Substitutions in a minibinder against a DUF3850 domain protein

The target was a DUF3850 domain-containing protein from Planctomycetota, and the sequence used may represent a single domain of it. The site consisted of several strands, the adjoining loops and a short stretch of helix.

Target sequence: MTYEEIFEYVDAEPFRPFRIQMVSGRTFDIRHPENIRVGEHAVVVFEYQSDNDRVFERFKMLGLSLIETIEHIDSPMAQN

Starting binder, 80 residues: NNLLEAVGEIENARDERELDLMIEELEDVVHDAMRKLRPKGITRMRVRALARVMRTGKRYNLELFYDKGRITRTLVEIPN

This is the structural model for those sequences.
Amino acid sequence: MTYEEIFEYVDAEPFRPFRIQMVSGRTFDIRHPENIRVGEHAVVVFEYQSDNDRVFERFKMLGLSLIETIEHIDSPMAQN
Amino acid sequence: NNLLEAVGEIENARDERELDLMIEELEDVVHDAMRKLRPKGITRMRVRALARVMRTGKRYNLELFYDKGRITRTLVEIPN
């Protein structure tokens, strides 16, 4: 996908949670705009393992060329 | 301690040129993070990542070390 296509999801007003699906089948759910940063060549998804200070401790940096789809996930699917 | 450590992965770089561009974007992430962290007493940051290049299958250990407004980059190929 392109930078501009992804940025529209990140910069939306109001923000809507979305899912990134890689061509590998891996997915990343983005529920807050501060958990992702979009650059011209990659996105960075911040994954933290500590519940205090909201400082990221882990991340995945993903090249844009292998992002297959992005879709909104405003509501979880009902399972009960 | 005044040092923050983060660990991640750089995936889906097509070649070393794209990897270099993605690393530059990660350096921008580190600068942005340090602007938020310095008021909290964090003055240094170390980022380590496994990077993989798709075209050749080569893997690299990346280290970015932020201190006093500068980032030192170390990128070392993993021979296996």
């Amino acid at each position: 996908m392109t930078y501009e296509e992804i940025f529209e999801y990140v910069d939306a007003e109001p923000f809507r949670p979305f899912r990134i699906q890689m061509v590998s089948g891996r997915t990343f759910d983005i529920r807050h705009p501060e958990n992702i940063r979009v650059g011209e060549h990659a996105v960075v998804v911040f994954e933290y393992q500590s519940d205090n200070d909201r400082v990221f401790e882990r991340f995945k940096m993903l090249g844009l060329s292998l992002i297959e789809t992005i879709e909104h996930i405003d509501s979880p699917m009902a399972q009960n | 301690n005044n040092l923050l450590e983060a660990v991640g992965e750089i995936e889906n770089a097509r070649d070393e040129r794209e990897l270099d561009l993605m690393i530059e974007e990660l350096e921008d992430v580190v600068h942005d993070a340090m602007r938020k962290l310095r008021p909290k007493g964090i003055t240094r940051m170390r980022v380590r990542a496994l990077a993989r290049v798709m075209r050749t299958g080569k893997r690299y250990n990346l280290e970015l070390f932020y201190d006093k407004g500068r980032i030192t980059r170390t990128l070392v190929e993993i021979p296996n």

In the starting model, the binder's first strand paired backbone to backbone with target E57, F59, M61 and G63. Its first helix lay across the hydrophobic target residues F46, F56, F59 and M61, and also reached target R37 and the G39 to H41 loop. All structures and binding effects described here came from computation alone, and none was measured. Each candidate was built on the best design so far, called the parent, and compared with it.

The first candidate carried D28→I in the binder's first helix, where the aspartate only grazed target R37. Scoring suggested essentially unchanged binding, and the parent was kept. The isoleucine was just as marginal to R37, so the position probably lay too far out for its charge to matter much.

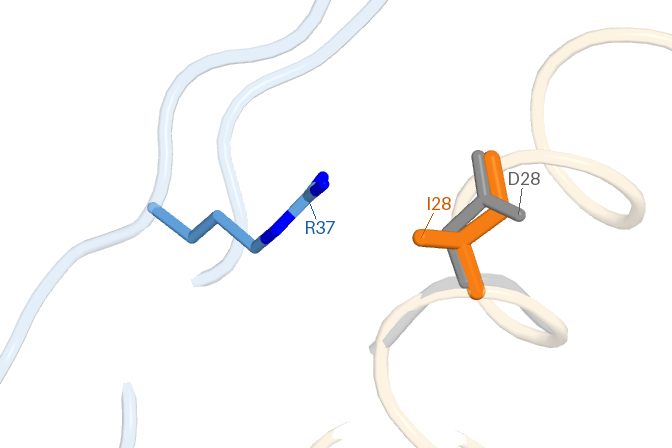
D28→I beside target R37, with the old side chain in gray, the new one in orange and target residues in blue. Dashes in these pictures mark polar contacts in a single prediction; the text follows the consensus of the predictions, so the two can differ.

V7→F altered the binder's first strand at a valine whose backbone hydrogen-bonded to target E57 and F59. The change was predicted to be about neutral for binding and was not adopted. Phenylalanine made the same bonds, which belong to the main chain and gained nothing evident from a larger side chain.

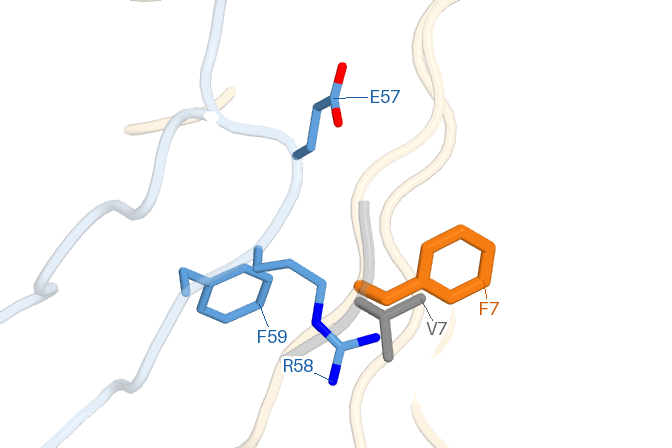
V7→F with target E57, R58 and F59.

L4→Y, earlier in that strand, replaced a leucine resting against target V55. The predicted outcome was a gain of affinity, and this candidate became the parent. The tyrosine lay against both target V55 and F56 and hydrogen-bonded to their backbone, while binder K36 also came into contact with V55. A ring tipped with a hydroxyl probably suited this loop, which offered both hydrophobic side chains and available backbone groups.

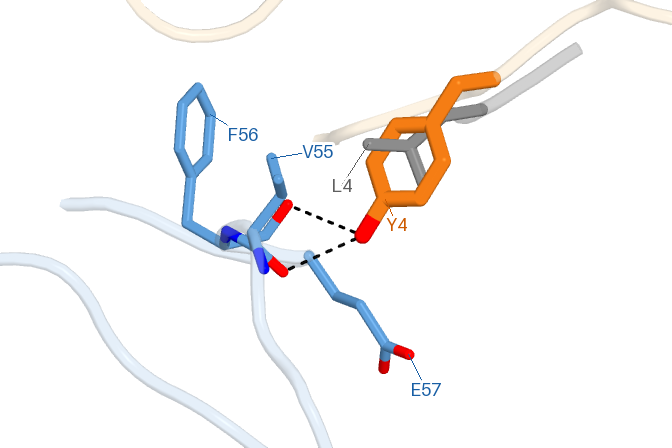
L4→Y with target V55, F56 and E57.

The next candidate combined R14→Y, L26→I and D28→Y. Binder R14, in a loop, had touched and hydrogen-bonded to target S65. In the first helix, L26 had leaned on target F59 and M61, and D28 had brushed target R37. Modelled binding after these substitutions was far weaker, and all were dropped. Binder Y14 had no stable target contact, while I26 and Y28 kept their predecessors' partners. Binder E11 lost its contact with target L62 and its backbone bond to G63, and binder M22 also left G63. A new salt bridge from binder E25 to target R37 and a contact from binder K40 to target D53 did not compensate. Loosening at one end of the strand pairing may explain the loss, but no single substitution could be blamed.

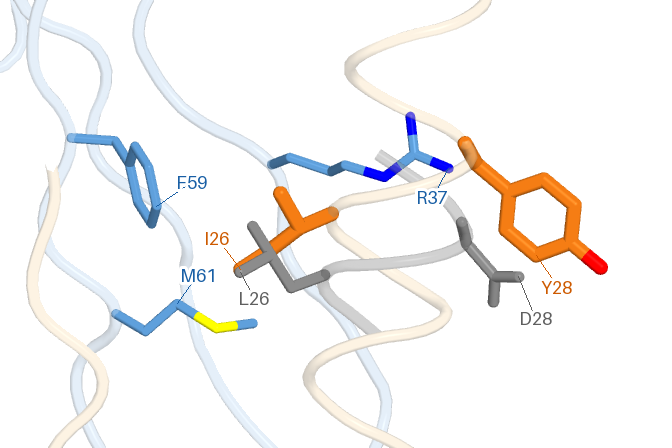
L26→I and D28→Y with target R37, F59 and M61.

E25→W replaced a glutamate in the binder's first helix that sat against target G39 and H41 and hydrogen-bonded to the backbone of E40, H41 and A42. Scoring suggested poorer binding, so the parent stayed. The tryptophan spread over target R37, V38, G39, A42, V43, V44 and M61 but made none of those bonds, and binder M22 lost contact with target G63. The bulky ring may have fitted this turn less well than the glutamate, despite touching more of the target.

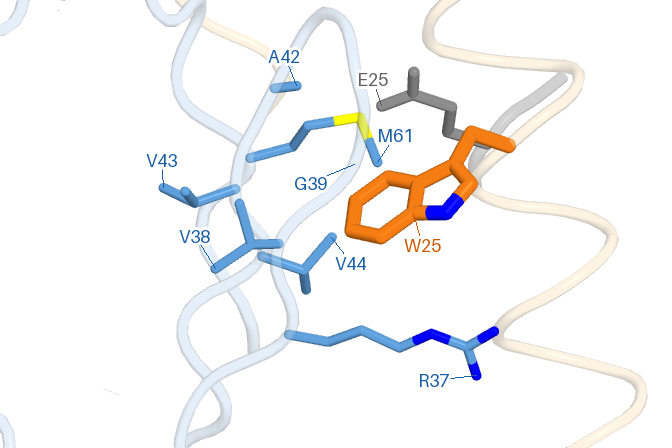
E25→W with target R37, V38, G39, A42, V43, V44 and M61.

Y4→W exchanged the binder tyrosine that touched and hydrogen-bonded to target V55 and F56. The change was computed to be roughly neutral, and tyrosine was retained. Tryptophan covered the same residues, added target E57 and kept the bond to the F56 backbone, though not the one to V55. Either aromatic with a hydrogen-bond donor appeared to serve.

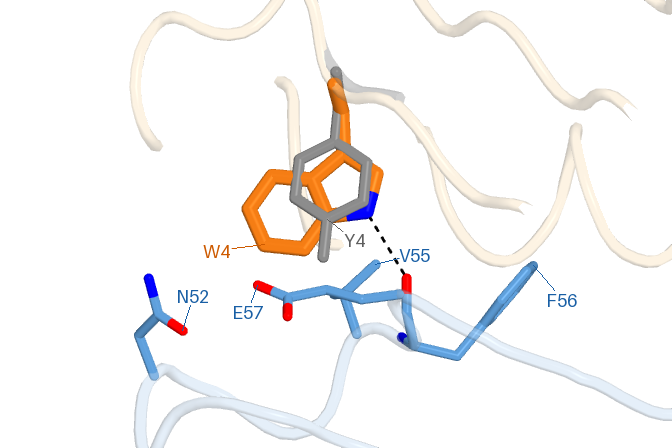
Y4→W with target N52, V55, F56 and E57.

D32→E lengthened an acidic side chain in the binder's first helix that formed a salt bridge with target R37. The prediction was a gain of affinity, and the substitution was carried forward. Glutamate preserved the bridge and also packed against the arginine. Its extra methylene probably gave it the reach to do both.

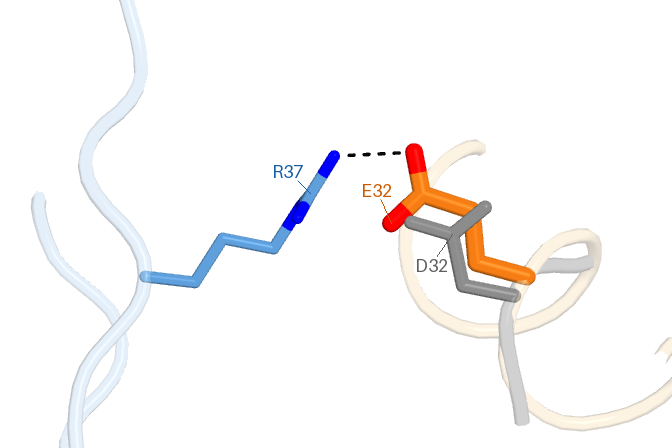
D32→E with target R37.

N12→F, at the end of the binder's first strand, replaced an asparagine lying against target L66. Predicted binding afterward was about the same, and the parent was unchanged. The phenylalanine still touched L66 and took over the backbone bond to target G63 from binder E11. Binder E9, E18 and M22 gained contacts with target K60, S65 and H41, respectively, while binder V7 left target R58 and binder E11 left target L62. These shifts seemed to cancel.

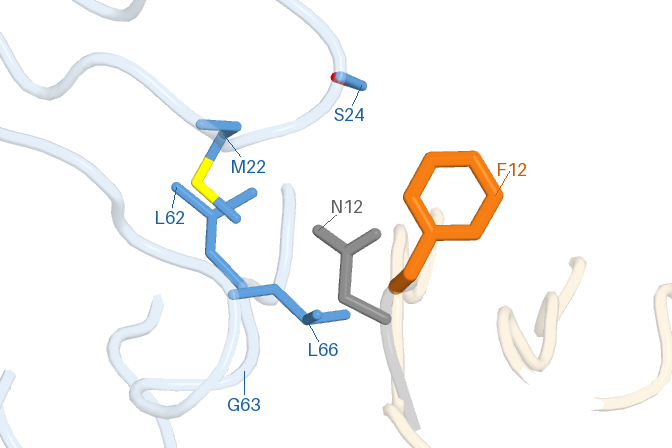
N12→F with target M22, S24, L62, G63 and L66.

L37→E put a charge late in the binder's first helix, where leucine had packed against target N52 and V55. Scoring pointed to poorer binding, and the candidate was set aside. The glutamate scarcely reached V55, and binder V7 lost its contact with target R58. A carboxylate, which prefers water, was probably a poor cover for the valine.

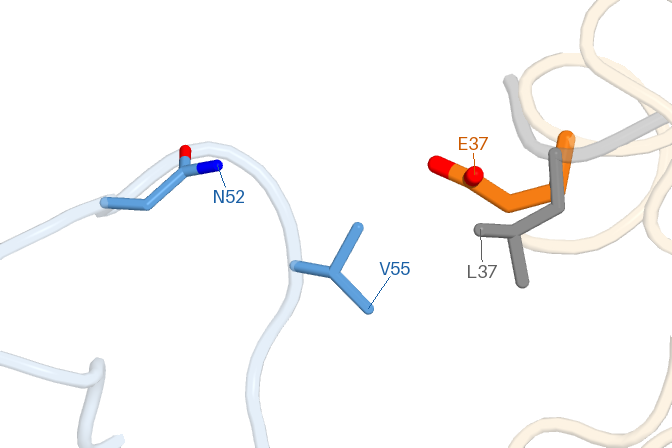
L37→E with target N52 and V55.

V7→K, N12→F and V53→N were made together. Binder V7 had paired with target E57 and F59 and touched R58, and binder N12 had rested on target L66. Binder V53, in the second strand, had no consistent target contact. The combination was predicted to help binding and became the parent. Binder K7 kept the backbone bonds without the R58 contact, F12 only skimmed L66, and N53 stayed off the interface. Elsewhere, binder A13 met target L66 and binder M22 met target H41. The contacts did not clearly explain the gain. N12→F alone had been neutral, and neither of the other substitutions was isolated, so the credit belonged to the set.

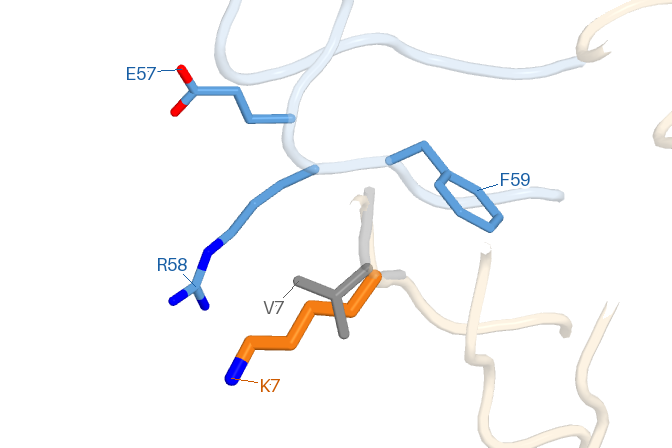
V7→K with target E57, R58 and F59.

I10→M changed a residue of the binder's first strand that leaned on target M61. The predicted outcome was no appreciable change in affinity, and isoleucine stayed. Methionine touched the same partner, apparently an even exchange of hydrophobic side chains.

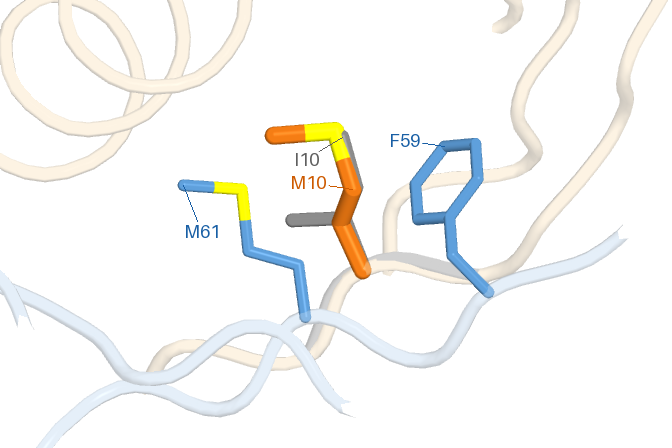
I10→M with target F59 and M61.

E25→Q removed the charge from the binder glutamate that bonded to the backbone of target E40, H41 and A42. Computed binding after the substitution was weaker, and the parent was kept. Glutamine still lay against target G39 and H41 but lost the bond to E40. Binder E11 also let go of target L62 and G63, and binder A13 of target L66, although binder K7 reached target R58 and binder F12 reached target M22 and S24. An amide may have matched the loop's backbone less well than a carboxylate, though the distant shifts could also have mattered.

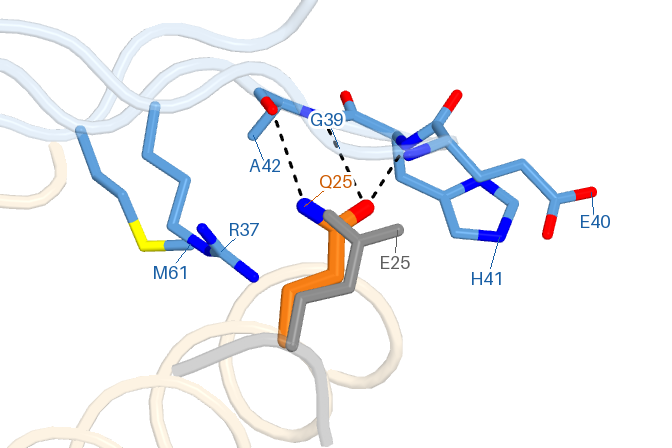
E25→Q with target R37, G39, E40, H41, A42 and M61.

G8→Y added a large side chain in the middle of the binder's paired strand, where glycine had made only glancing contact with target F59. Scoring suggested much poorer binding, and the candidate was discarded. The tyrosine packed against target V44 and F59, binder A6 moved from target E57 to F59, and binder E9 formed a salt bridge with target K60. However, binder L26 lost target F59, and binder Y4 lost its bond to target V55. The ring probably intruded where the binder's helix had met the target, disturbing established packing.

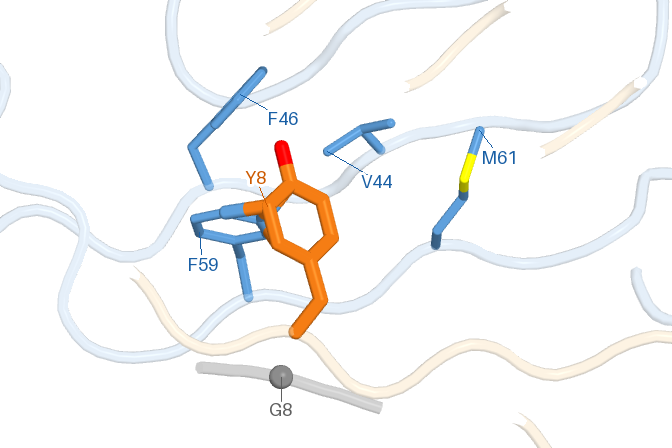
G8→Y with target V44, F46, F59 and M61.

E25→K reversed the charge of the binder glutamate that held the target backbone from E40 to A42. The change was predicted to be about neutral and was not carried forward. Lysine touched target G39 and M61 without those hydrogen bonds. Binder V29 lost contact with target R37, and binder K36 came close to that arginine's like charge. The contacts did not explain why lysine was tolerated when glutamine and tryptophan were not, but the result argued against a strict need for either the negative charge or the bonds.

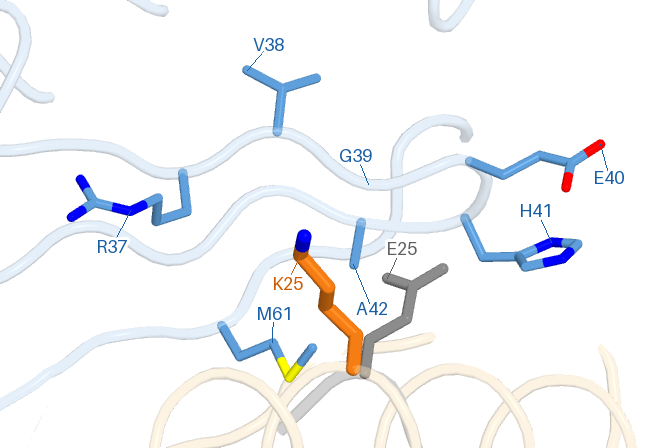
E25→K with target R37, V38, G39, E40, H41, A42 and M61.

K7→L replaced the binder lysine whose backbone paired with target E57 and F59. The prediction was little or no change in affinity, so lysine remained. Leucine kept the pairing and added contact with target R58. As with phenylalanine earlier, the main chain seemed to be what counted here.

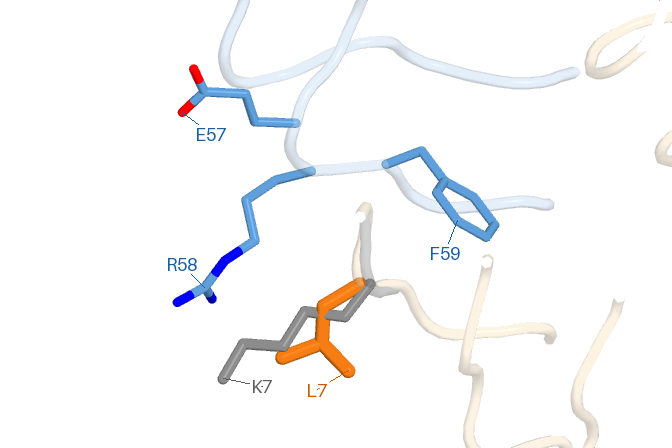
K7→L with target E57, R58 and F59.

L21→N placed a polar residue in the binder's first helix, where leucine had touched target H41. Modelled binding afterward was about the same, and the parent stood. Asparagine also touched H41, suggesting that this histidine did not need a hydrophobic partner here.

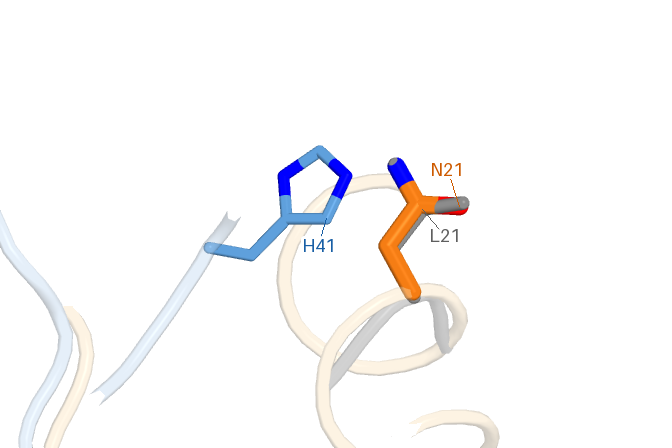
L21→N with target H41.

A13→R enlarged a binder loop residue that rested on target L66. Scoring suggested largely unchanged binding, and alanine was kept. Arginine maintained that contact and hydrogen-bonded to the backbone of target S65. The cost of ordering a long, flexible side chain may have offset the new bond.

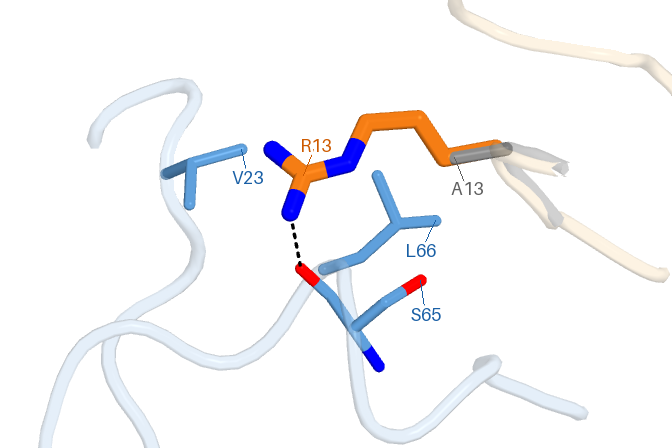
A13→R with target V23, S65 and L66.

V47→I added a carbon to a valine in the binder's second strand that contacted target F59. The change was computed to be about neutral for binding and was not adopted. Isoleucine reached target F56 as well as F59, perhaps to little effect because other binder residues already covered F56.

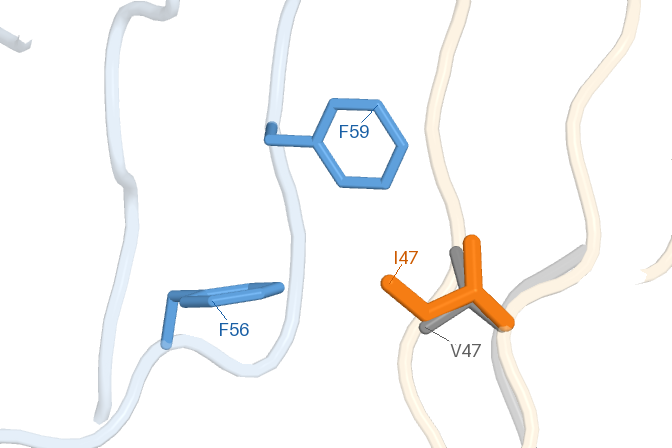
V47→I with target F56 and F59.

The best design overall carried L4→Y, V7→K, N12→F, D32→E and V53→N. It was predicted to bind far better than the starting design, and its interface was modelled with confidence.

Final binder: NNLYEAKGEIEFARDERELDLMIEELEDVVHEAMRKLRPKGITRMRVRALARNMRTGKRYNLELFYDKGRITRTLVEIPN

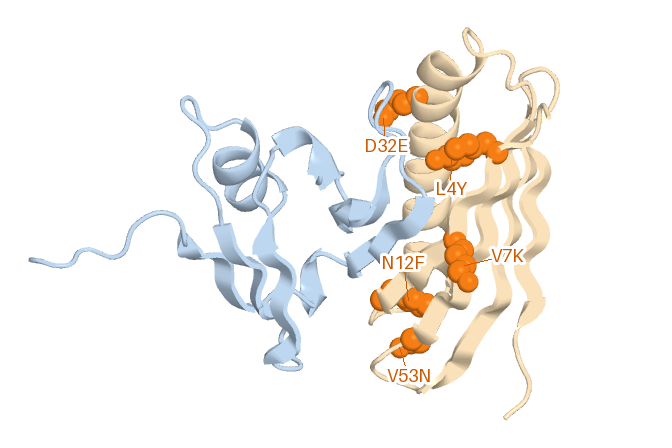
The final complex, with the target in pale blue, the binder in pale orange and the side chains that differ from the start as orange spheres.

Taken together, the predictions favored a binder that paired a strand with target E57 through G63, using the backbone of binder positions 7, 9 and 11, with binder E11 also forming a salt bridge to target R26. Beside that strand, hydrophobic binder residues A6, I10, M22, L26, V29, M45 and V47 covered the patch formed by target F46, F56, F59 and M61. Binder A13 and M54 covered target L66.

Around this core, the predictions favored tyrosine or tryptophan at binder position 4 to pack and hydrogen-bond at target V55 and F56, glutamate over aspartate at position 32 for target R37, and leucine over glutamate at position 37 beside target V55. At binder position 25, glutamate suited the target loop and lysine did about as well. Binder positions 7, 10, 12, 13, 21, 28 and 47 tolerated the single substitutions tried.

The predictions disfavored a bulky ring in place of binder G8, glutamine or tryptophan at position 25, and the combination of R14→Y, L26→I and D28→Y. Added contact was by itself a poor guide to predicted affinity. The single substitutions that helped preserved an existing interaction and extended it without displacing its neighbors.